# Fitting a nanobody to a plant RNA polymerase subunit

A surface that mixes oily and charged side chains sets a binder two tasks: to cover the nonpolar groups while leaving the charges with water or a partner. This site, built from strands and loops, placed phenylalanines and leucines among lysines, arginines and aspartates. It belonged to the Cucurbita protein called DNA-directed RNA polymerases II and V subunit 8A-like.

Target sequence: MVELLFDDIFKIERLNPDGKKFDKVTRIEAKSEKFDMFMHLDINTEIYNLKEGEKFSMALAPTLNLDGTPDTGYFLQGNRKSLADRYEYVMHGKLFRISESSGHGGKAEIDASFGGLLMMLKGDPSHCSKFELDQRLFLLIRKV

Starting nanobody: EVQLVESGGGLVQAGGSLRLSCVASGIDVSKSFLAWYRQPPGNERDWVATIYKSFIDYADSVKGRFTVSRDNAKNTLYLQMNSLEPEDTATYYCWDGFKWIWGQGTLVTVSS

Predicted complex (target, then binder):
């Protein structure tokens, strides 16, 4: 079973909080239930609609292979199951910034780009220890 | 007030090259999350390339042909496009992902 980099349930608090619009992309603000993380996330809403107040499960994974083997980027094998089969919306991207405030009570911030769409995830550093700079990762979402 | 102004578009034959510029004001390109997008005629905007400090990423369709870069002294983002194909015909836009600001676009037409 693949080990996830992160897994939680988020509640959408605001859509497009700066009032700006981009054709098919919505920037959401959300807060997670288990780890109390704050997130900004850009979503392609032409293909996946999210609304204020909705909850979704989100996972971050280093590979879509359920056995945890690295993703080679080639076609999936015929009868091999994928982590993506368990989710409704999947993006592939790269982590470009990890930062952490010094001192007690400091926060960690993880930033990733999924083909130009941004994720910013911020919270207690203890929940961010599995991330590595420049790693490729998948973001997976389903409504709950 | 952030502004992004693209230039350098034009007509070029297949196999040719162009360099696009995006001059920024109101932001510091050395600290900004910047990207190039393109919109083919009658189609959606597609991501092309991203630059943030030393982080650079490209869409698969342009890898090896396009290079994003910036000149911090001129506060300018560049897109060097080589080995152009008719499928690269589009209006090219500069984008600031932190500020969510678009430029006006510059048209690139690649003839066969």
């Amino acid at each position: 079973m693949v080990e996830l980099l992160f897994d939680d349930i988020f509640k959408i608090e605001r859509l497009n909080p700066d009032g700006k619009k981009f054709d098919k992309v919505t920037r959401i603000e959300a807060k997670s239930e288990k780890f109390d993380m704050f997130m900004h996330l850009d979503i392609n809403t032409e293909i996946y609609n999210l609304k204020e107040g909705e909850k979704f499960s989100m996972a971050l994974a280093p590979t879509l292979n359920l056995d945890g083997t690295p993703d080679t980027g080639y076609f999936l094998q015929g009868n091999r199951k994928s982590l993506a089969d368990r989710y409704e919306y999947v993006m592939h991207g790269k982590l470009f910034r990890i930062s952490e405030s010094s001192g007690h009570g400091g926060k960690a911030e993880i930033d990733a780009s999924f083909g130009g769409l941004l994720m910013m995830l911020k919270g207690d550093p203890s929940h961010c220890s599995k991330f590595e700079l420049d790693q490729r990762l998948f973001l997976l979402i389903r409504k709950v | 007030e952030v502004q992004l102004v693209e230039s350098g578009g034009g007509l070029v034959q297949a196999g040719g090259s162009l360099r696009l510029s995006c001059v920024a004001s109101g932001i510091d390109v050395s600290k900004s999350f910047l990207a190039w997008y393109r919109q083919p005629p009658g189609n959606e905007r597609d991501w092309v390339a991203t630059i943030y400090k030393s982080f650079i990423d490209y869409a698969d369709s342009v890898k090896g042909r396009f290079t994003v870069s910036r000149d911090n002294a001129k506060n300018t983002l560049y897109l060097q496009m080589n080995s152009l194909e008719p499928e690269d015909t589009a209006t090219y836009y500069c984008w600031d992902g932190f500020k969510w600001i678009w430029g006006q676009g510059t048209l690139v037409t690649v003839s066969s």

All structures and binding changes here were computational predictions, not observations. Residues are numbered sequentially along each chain, without an antibody scheme. Edits always refer to the binder, and each variant was compared with the working design, the best up to that point.

## Contacts from CDR3 and CDR2

The first edit was Gly97→Met in CDR3, where the glycine backbone hydrogen-bonded to target Arg27. The binder was predicted to end up binding worse. No reliable pose emerged to explain this, though glycine allows backbone shapes that methionine resists.

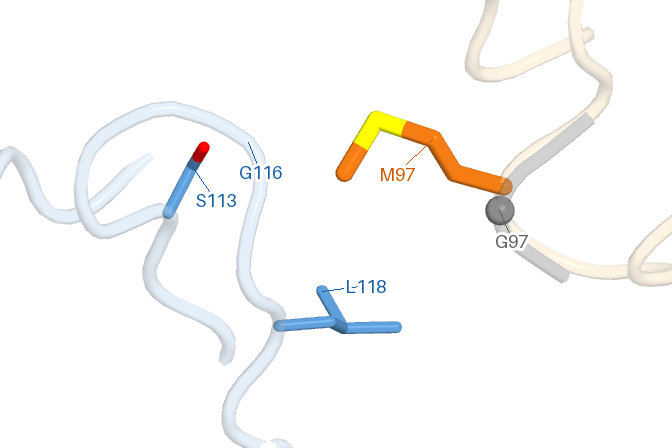
Gly97→Met near target Ser113, Gly116 and Leu118, with the old side chain gray, the new one orange and target residues blue. Only one of the repeated predictions is pictured each time, with dashes for its possible hydrogen bonds; the text counts only contacts that most of the models share.

Next came Phe55→Asn with Trp100→Asn. Phe55 in CDR2 had rested on target Lys94 and Phe96, and Trp100 in CDR3 on target Val25, Arg27 and Asp42. The model flagged a possible affinity loss. The pose was uncertain; small amides probably could not replace the broad rings, but neither edit was tested alone.

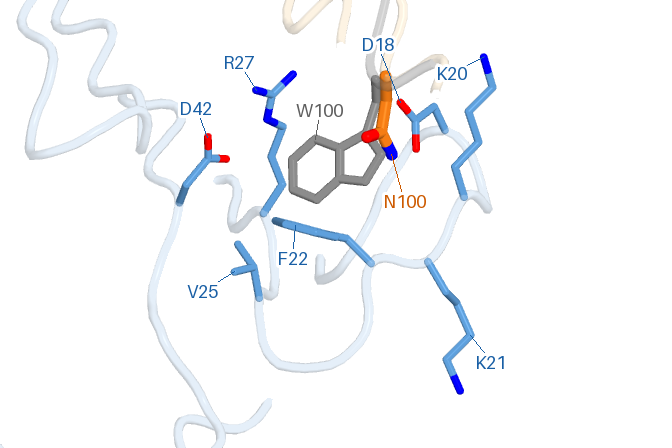
Trp100→Asn, laid onto the earlier design's pose, near target Phe22, Val25, Arg27 and Asp42.

Phe55→Trp enlarged the ring lying on target Lys94 and Phe96. Under this variant, interaction with the target was predicted to be favoured, and it became the working design. Tryptophan kept those contacts, reached target Ser113 and hydrogen-bonded to target Asp134. Elsewhere, binder Trp95 gained target Phe22, and binder Trp100 gained target Lys21. An indole offers a wide face and an NH donor, which likely suited this partly polar patch.

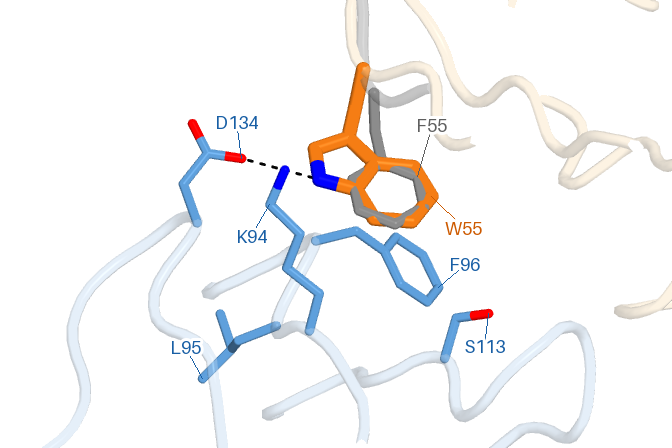
Phe55→Trp among target Lys94, Leu95, Phe96, Ser113 and Asp134.

## Around target Phe96 and Leu118

Gly97→Ser was paired with Phe98→Met. The glycine backbone had bonded to target Arg27, while Phe98 lay against target Phe96, Arg97 and Leu118. Predicted binding ended up far worse. With no dependable pose, altered loop geometry and the loss of a flat ring were both plausible causes.

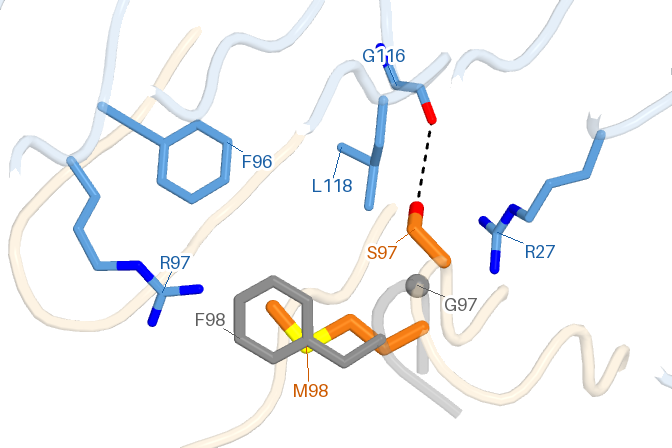
Gly97→Ser and Phe98→Met near target Arg27, Phe96, Arg97 and Leu118.

Phe33→Val and Gly97→Asp changed the CDR1 ring covering target Phe96, Ser113 and Leu118, along with the glycine bonded to target Arg27. The prediction pointed to a large affinity loss. The model settled on no clear arrangement. Valine may have fitted the patch poorly, or aspartate may have disturbed the loop.

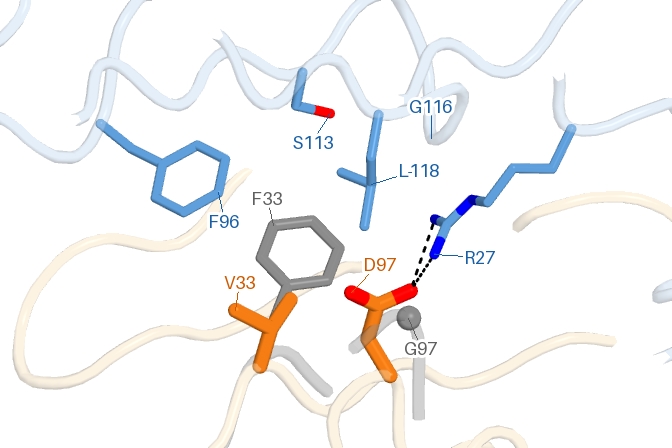
Phe33→Val and Gly97→Asp near target Arg27, Phe96, Ser113 and Leu118.

Phe33→Tyr altered the same ring on target Phe96, Ser113 and Leu118, while Asp57→Ser replaced a CDR2 residue then only grazing target Arg136. Interaction was predicted to be strongly disfavoured. Again the pose was unresolved. A hydroxyl can be costly to bury in a tight nonpolar space, but the lost negative charge could also have mattered.

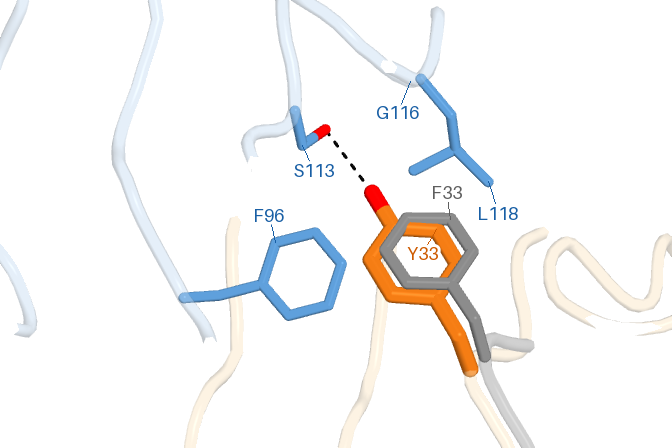
Phe33→Tyr near target Phe96, Ser113, Gly116 and Leu118.

## The target's Lys94 strand and its neighbours

Thr50→Ala and Ile56→Leu both fell in CDR2. Thr50 had brushed target Ser113 and Gly116, and Ile56 had no persistent contact. The binder was predicted to bind far better, and both edits were carried forward.

Ala50 made no lasting contact, but the Leu56 backbone hydrogen-bonded to target Lys94. Binder Trp55 now packed against target Leu95 and bonded to its backbone, and the binder's Phe98 backbone bonded to target Arg27. Both edits removed β-branched side chains, which restrict the backbone, so the loop may have settled more comfortably. Their separate contributions were unknown.

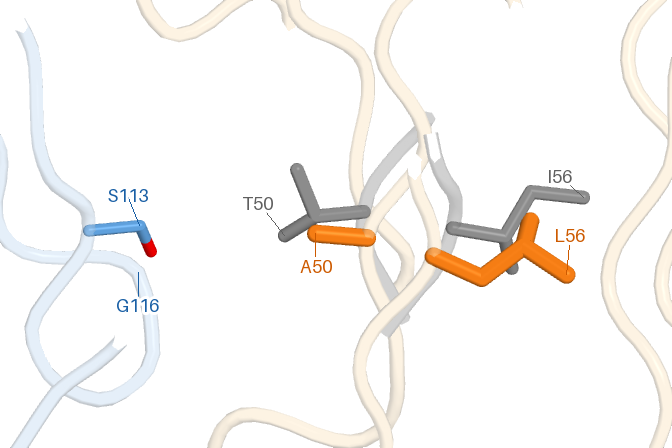
Thr50→Ala and Ile56→Leu, with target Ser113 and Gly116.

Leu56→Phe and Gly97→Lys changed residues whose backbones bonded to target Lys94 and Arg27, respectively. The model flagged a large loss of affinity. Both bonds survived, and Lys97 even added a bond to the target's Gly116 backbone and contact with target Leu118. However, binder Tyr37 left target Phe22, binder Trp100 left target Thr26, and the Phe98 bond to target Arg27 disappeared. The added bulk may have bought local contacts at the expense of the wider fit.

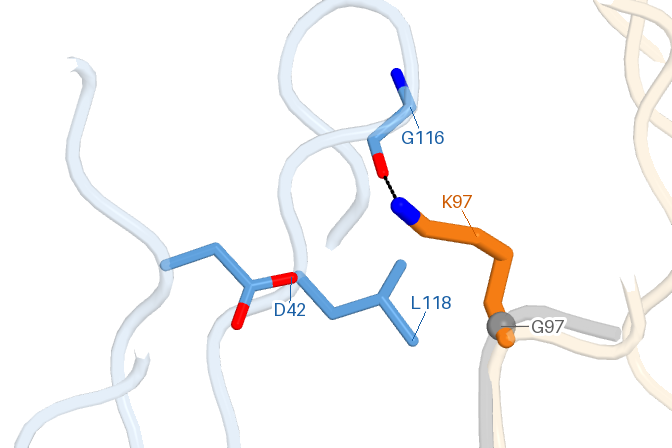
Gly97→Lys near target Asp42, Gly116 and Leu118.

Phe33→Ile and Phe98→Leu replaced the rings that shared target Phe96 and Leu118. Phe33 also touched target Ser113, while Phe98 touched target Arg97 and bonded to Arg27. Binding was expected to end up much worse. No trustworthy pose was found. Since both replacements were hydrophobic, shape probably mattered as well as oiliness at one or both positions.

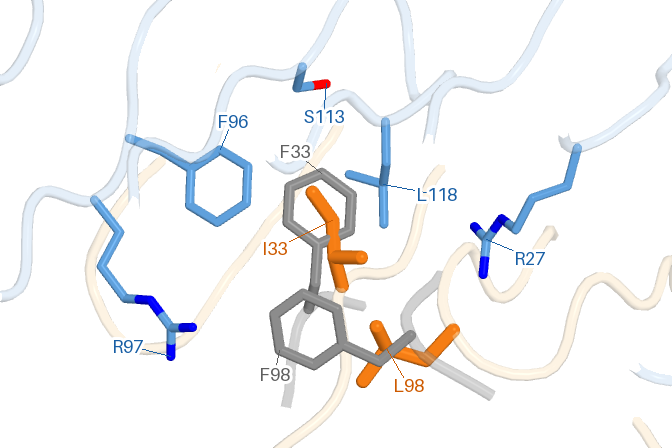
Phe33→Ile and Phe98→Leu near target Phe96, Arg97, Ser113 and Leu118.

Tyr52→Gln came with Asp57→Met. Tyr52 had packed on target Phe96 and Arg97 and hydrogen-bonded to the latter; Asp57 formed a salt bridge with target Arg136. The interaction was computed to be heavily disfavoured. The placement was uncertain, and losing either the ring or the charge pair could have been responsible.

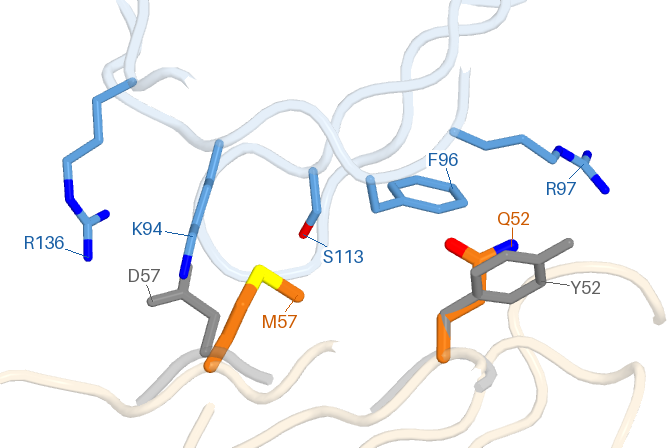
Tyr52→Gln and Asp57→Met, laid onto the earlier design's pose, near target Phe96, Arg97 and Arg136.

Trp55→Gln and Asp57→Phe removed the indole spanning target Lys94, Leu95, Phe96, Ser113 and Asp134, together with the salt bridge to target Arg136. The prediction again signalled a large affinity loss. Without a credible pose, the edits' effects could not be separated.

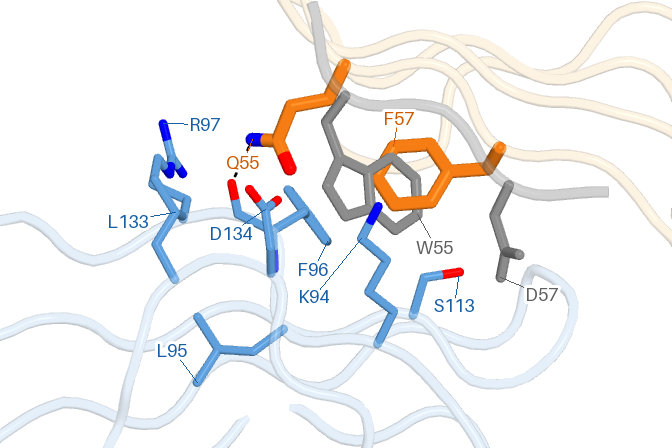
Trp55→Gln and Asp57→Phe near target Lys94, Leu95, Phe96 and Asp134.

Trp55→Gln was then tried alone, replacing the same indole and its bonds to target Asp134 and the Leu95 backbone. The binder was predicted to bind far worse. Glutamine still bonded to target Asp134, and it touched target Phe96 and bonded to its backbone, but the other packing vanished. Binder Tyr37 gained a bond to the target's Gly116 backbone, while the Leu56 and Phe98 backbone bonds and the Trp100 contact with target Lys20 were lost. Hydrogen bonding apparently could not substitute for the ring's surface.

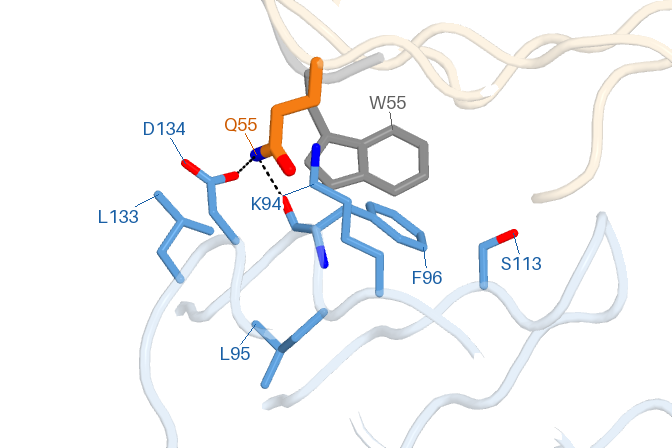
Trp55→Gln among target Lys94, Leu95, Phe96, Ser113 and Asp134.

## Target Phe22 and the CDR2 face

Lys53→Glu reversed a CDR2 charge with no stable target contact, while Trp95→His shrank a CDR3 ring touching target Phe22 and Gly116. Interaction was predicted to be favoured, and both edits joined the working design. His95 kept only Phe22, Glu53 remained out of steady contact, and binder Asp57 gained packing on target Lys94. These contacts did not clearly explain the gain, although a more negative binder might have suited this basic site.

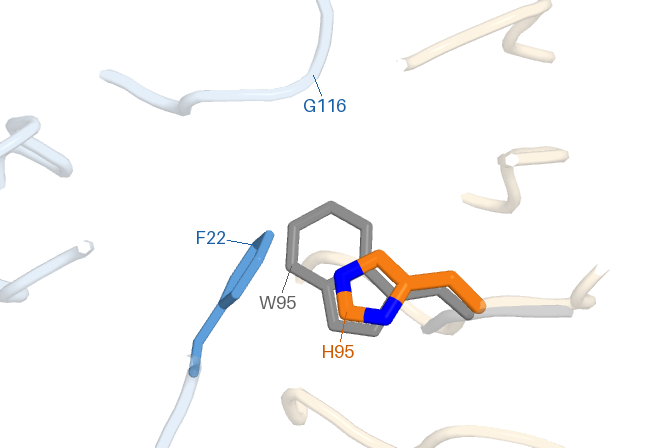
Trp95→His beside target Phe22 and Gly116.

Ala50→Thr and Trp55→Phe restored two starting residues. Ala50 had no regular contact, whereas Trp55 spanned target Lys94 to Phe96 and reached Ser113 and Asp134. The model flagged a large affinity loss. Thr50 just grazed target Gly116, Phe55 retained only target Lys94 and Phe96, and Asp57 no longer packed on target Lys94. This agreed with the earlier preference for tryptophan, though threonine may have contributed.

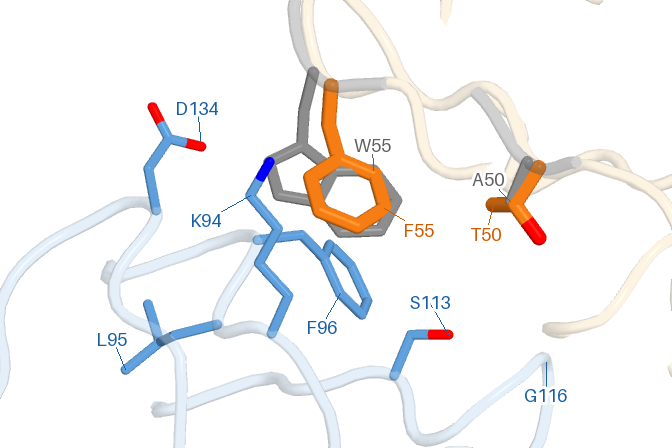
Ala50→Thr and Trp55→Phe near target Lys94, Phe96, Gly116 and Asp134.

Tyr52→Arg replaced the ring against target Phe96 and Arg97, and Lys99→Phe changed a CDR3 residue whose backbone bonded to target Lys20. Predicted binding ended up far worse. No convincing pose remained; repulsion from target Arg97 was one possibility, and disturbance of CDR3 another.

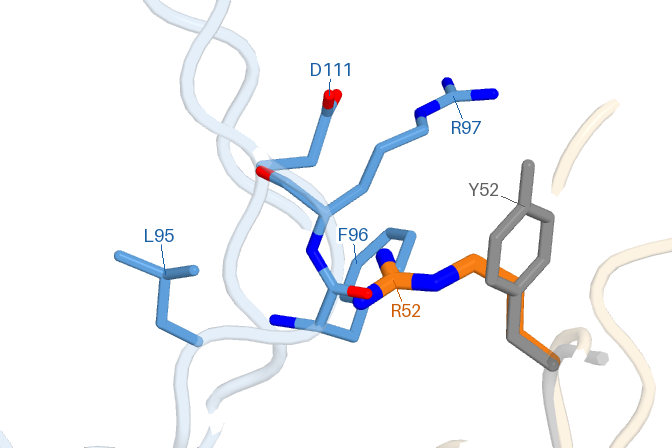
Tyr52→Arg, laid onto the earlier design's pose, near target Leu95, Phe96, Arg97 and Asp111.

## The whole interface

The best design carried Thr50→Ala, Lys53→Glu, Phe55→Trp, Ile56→Leu and Trp95→His. It was predicted to bind far better than the start, with a confidently modelled interface.

Final nanobody: EVQLVESGGGLVQAGGSLRLSCVASGIDVSKSFLAWYRQPPGNERDWVAAIYESWLDYADSVKGRFTVSRDNAKNTLYLQMNSLEPEDTATYYCHDGFKWIWGQGTLVTVSS

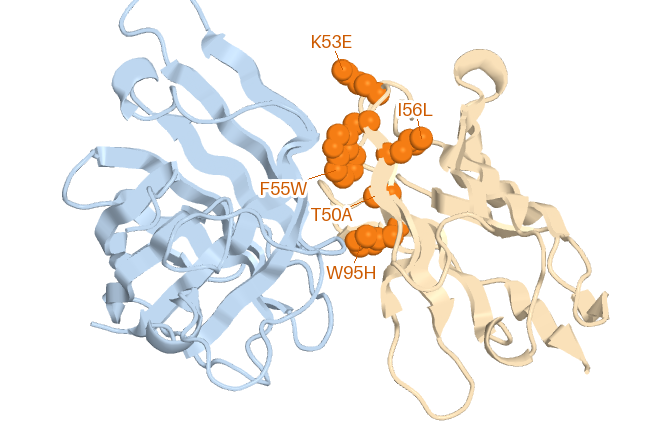
The final complex, with the target pale blue, the binder pale orange and side chains that differ from the start as orange spheres.

The predictions favoured an aromatic cluster around target Phe96. The clearest preference was for binder Trp55, which combined broad packing with hydrogen bonds. Binder Phe33 and Phe98 also covered target Leu118, and Tyr52 met target Arg97. Toward the other end, binder Trp100 spread across target Lys20 to Arg27, while Tyr37, His95 and Trp102 met target Phe22.

The favoured design also kept glycine at binder position 97, backbone bonds to target Lys20, Arg27 and Lys94, and acidic partners for basic residues: binder Asp57 for target Arg136 and binder Glu44 for target Lys24. Ala50 with Leu56, and Glu53 with His95, were supported only as pairs.

The predictions argued against adding a side chain at position 97, exchanging the rings around target Phe96 for smaller or nonaromatic groups, or removing the charge at position 57. Much of that evidence came from paired edits, so it was firmest for keeping Trp55 and Gly97.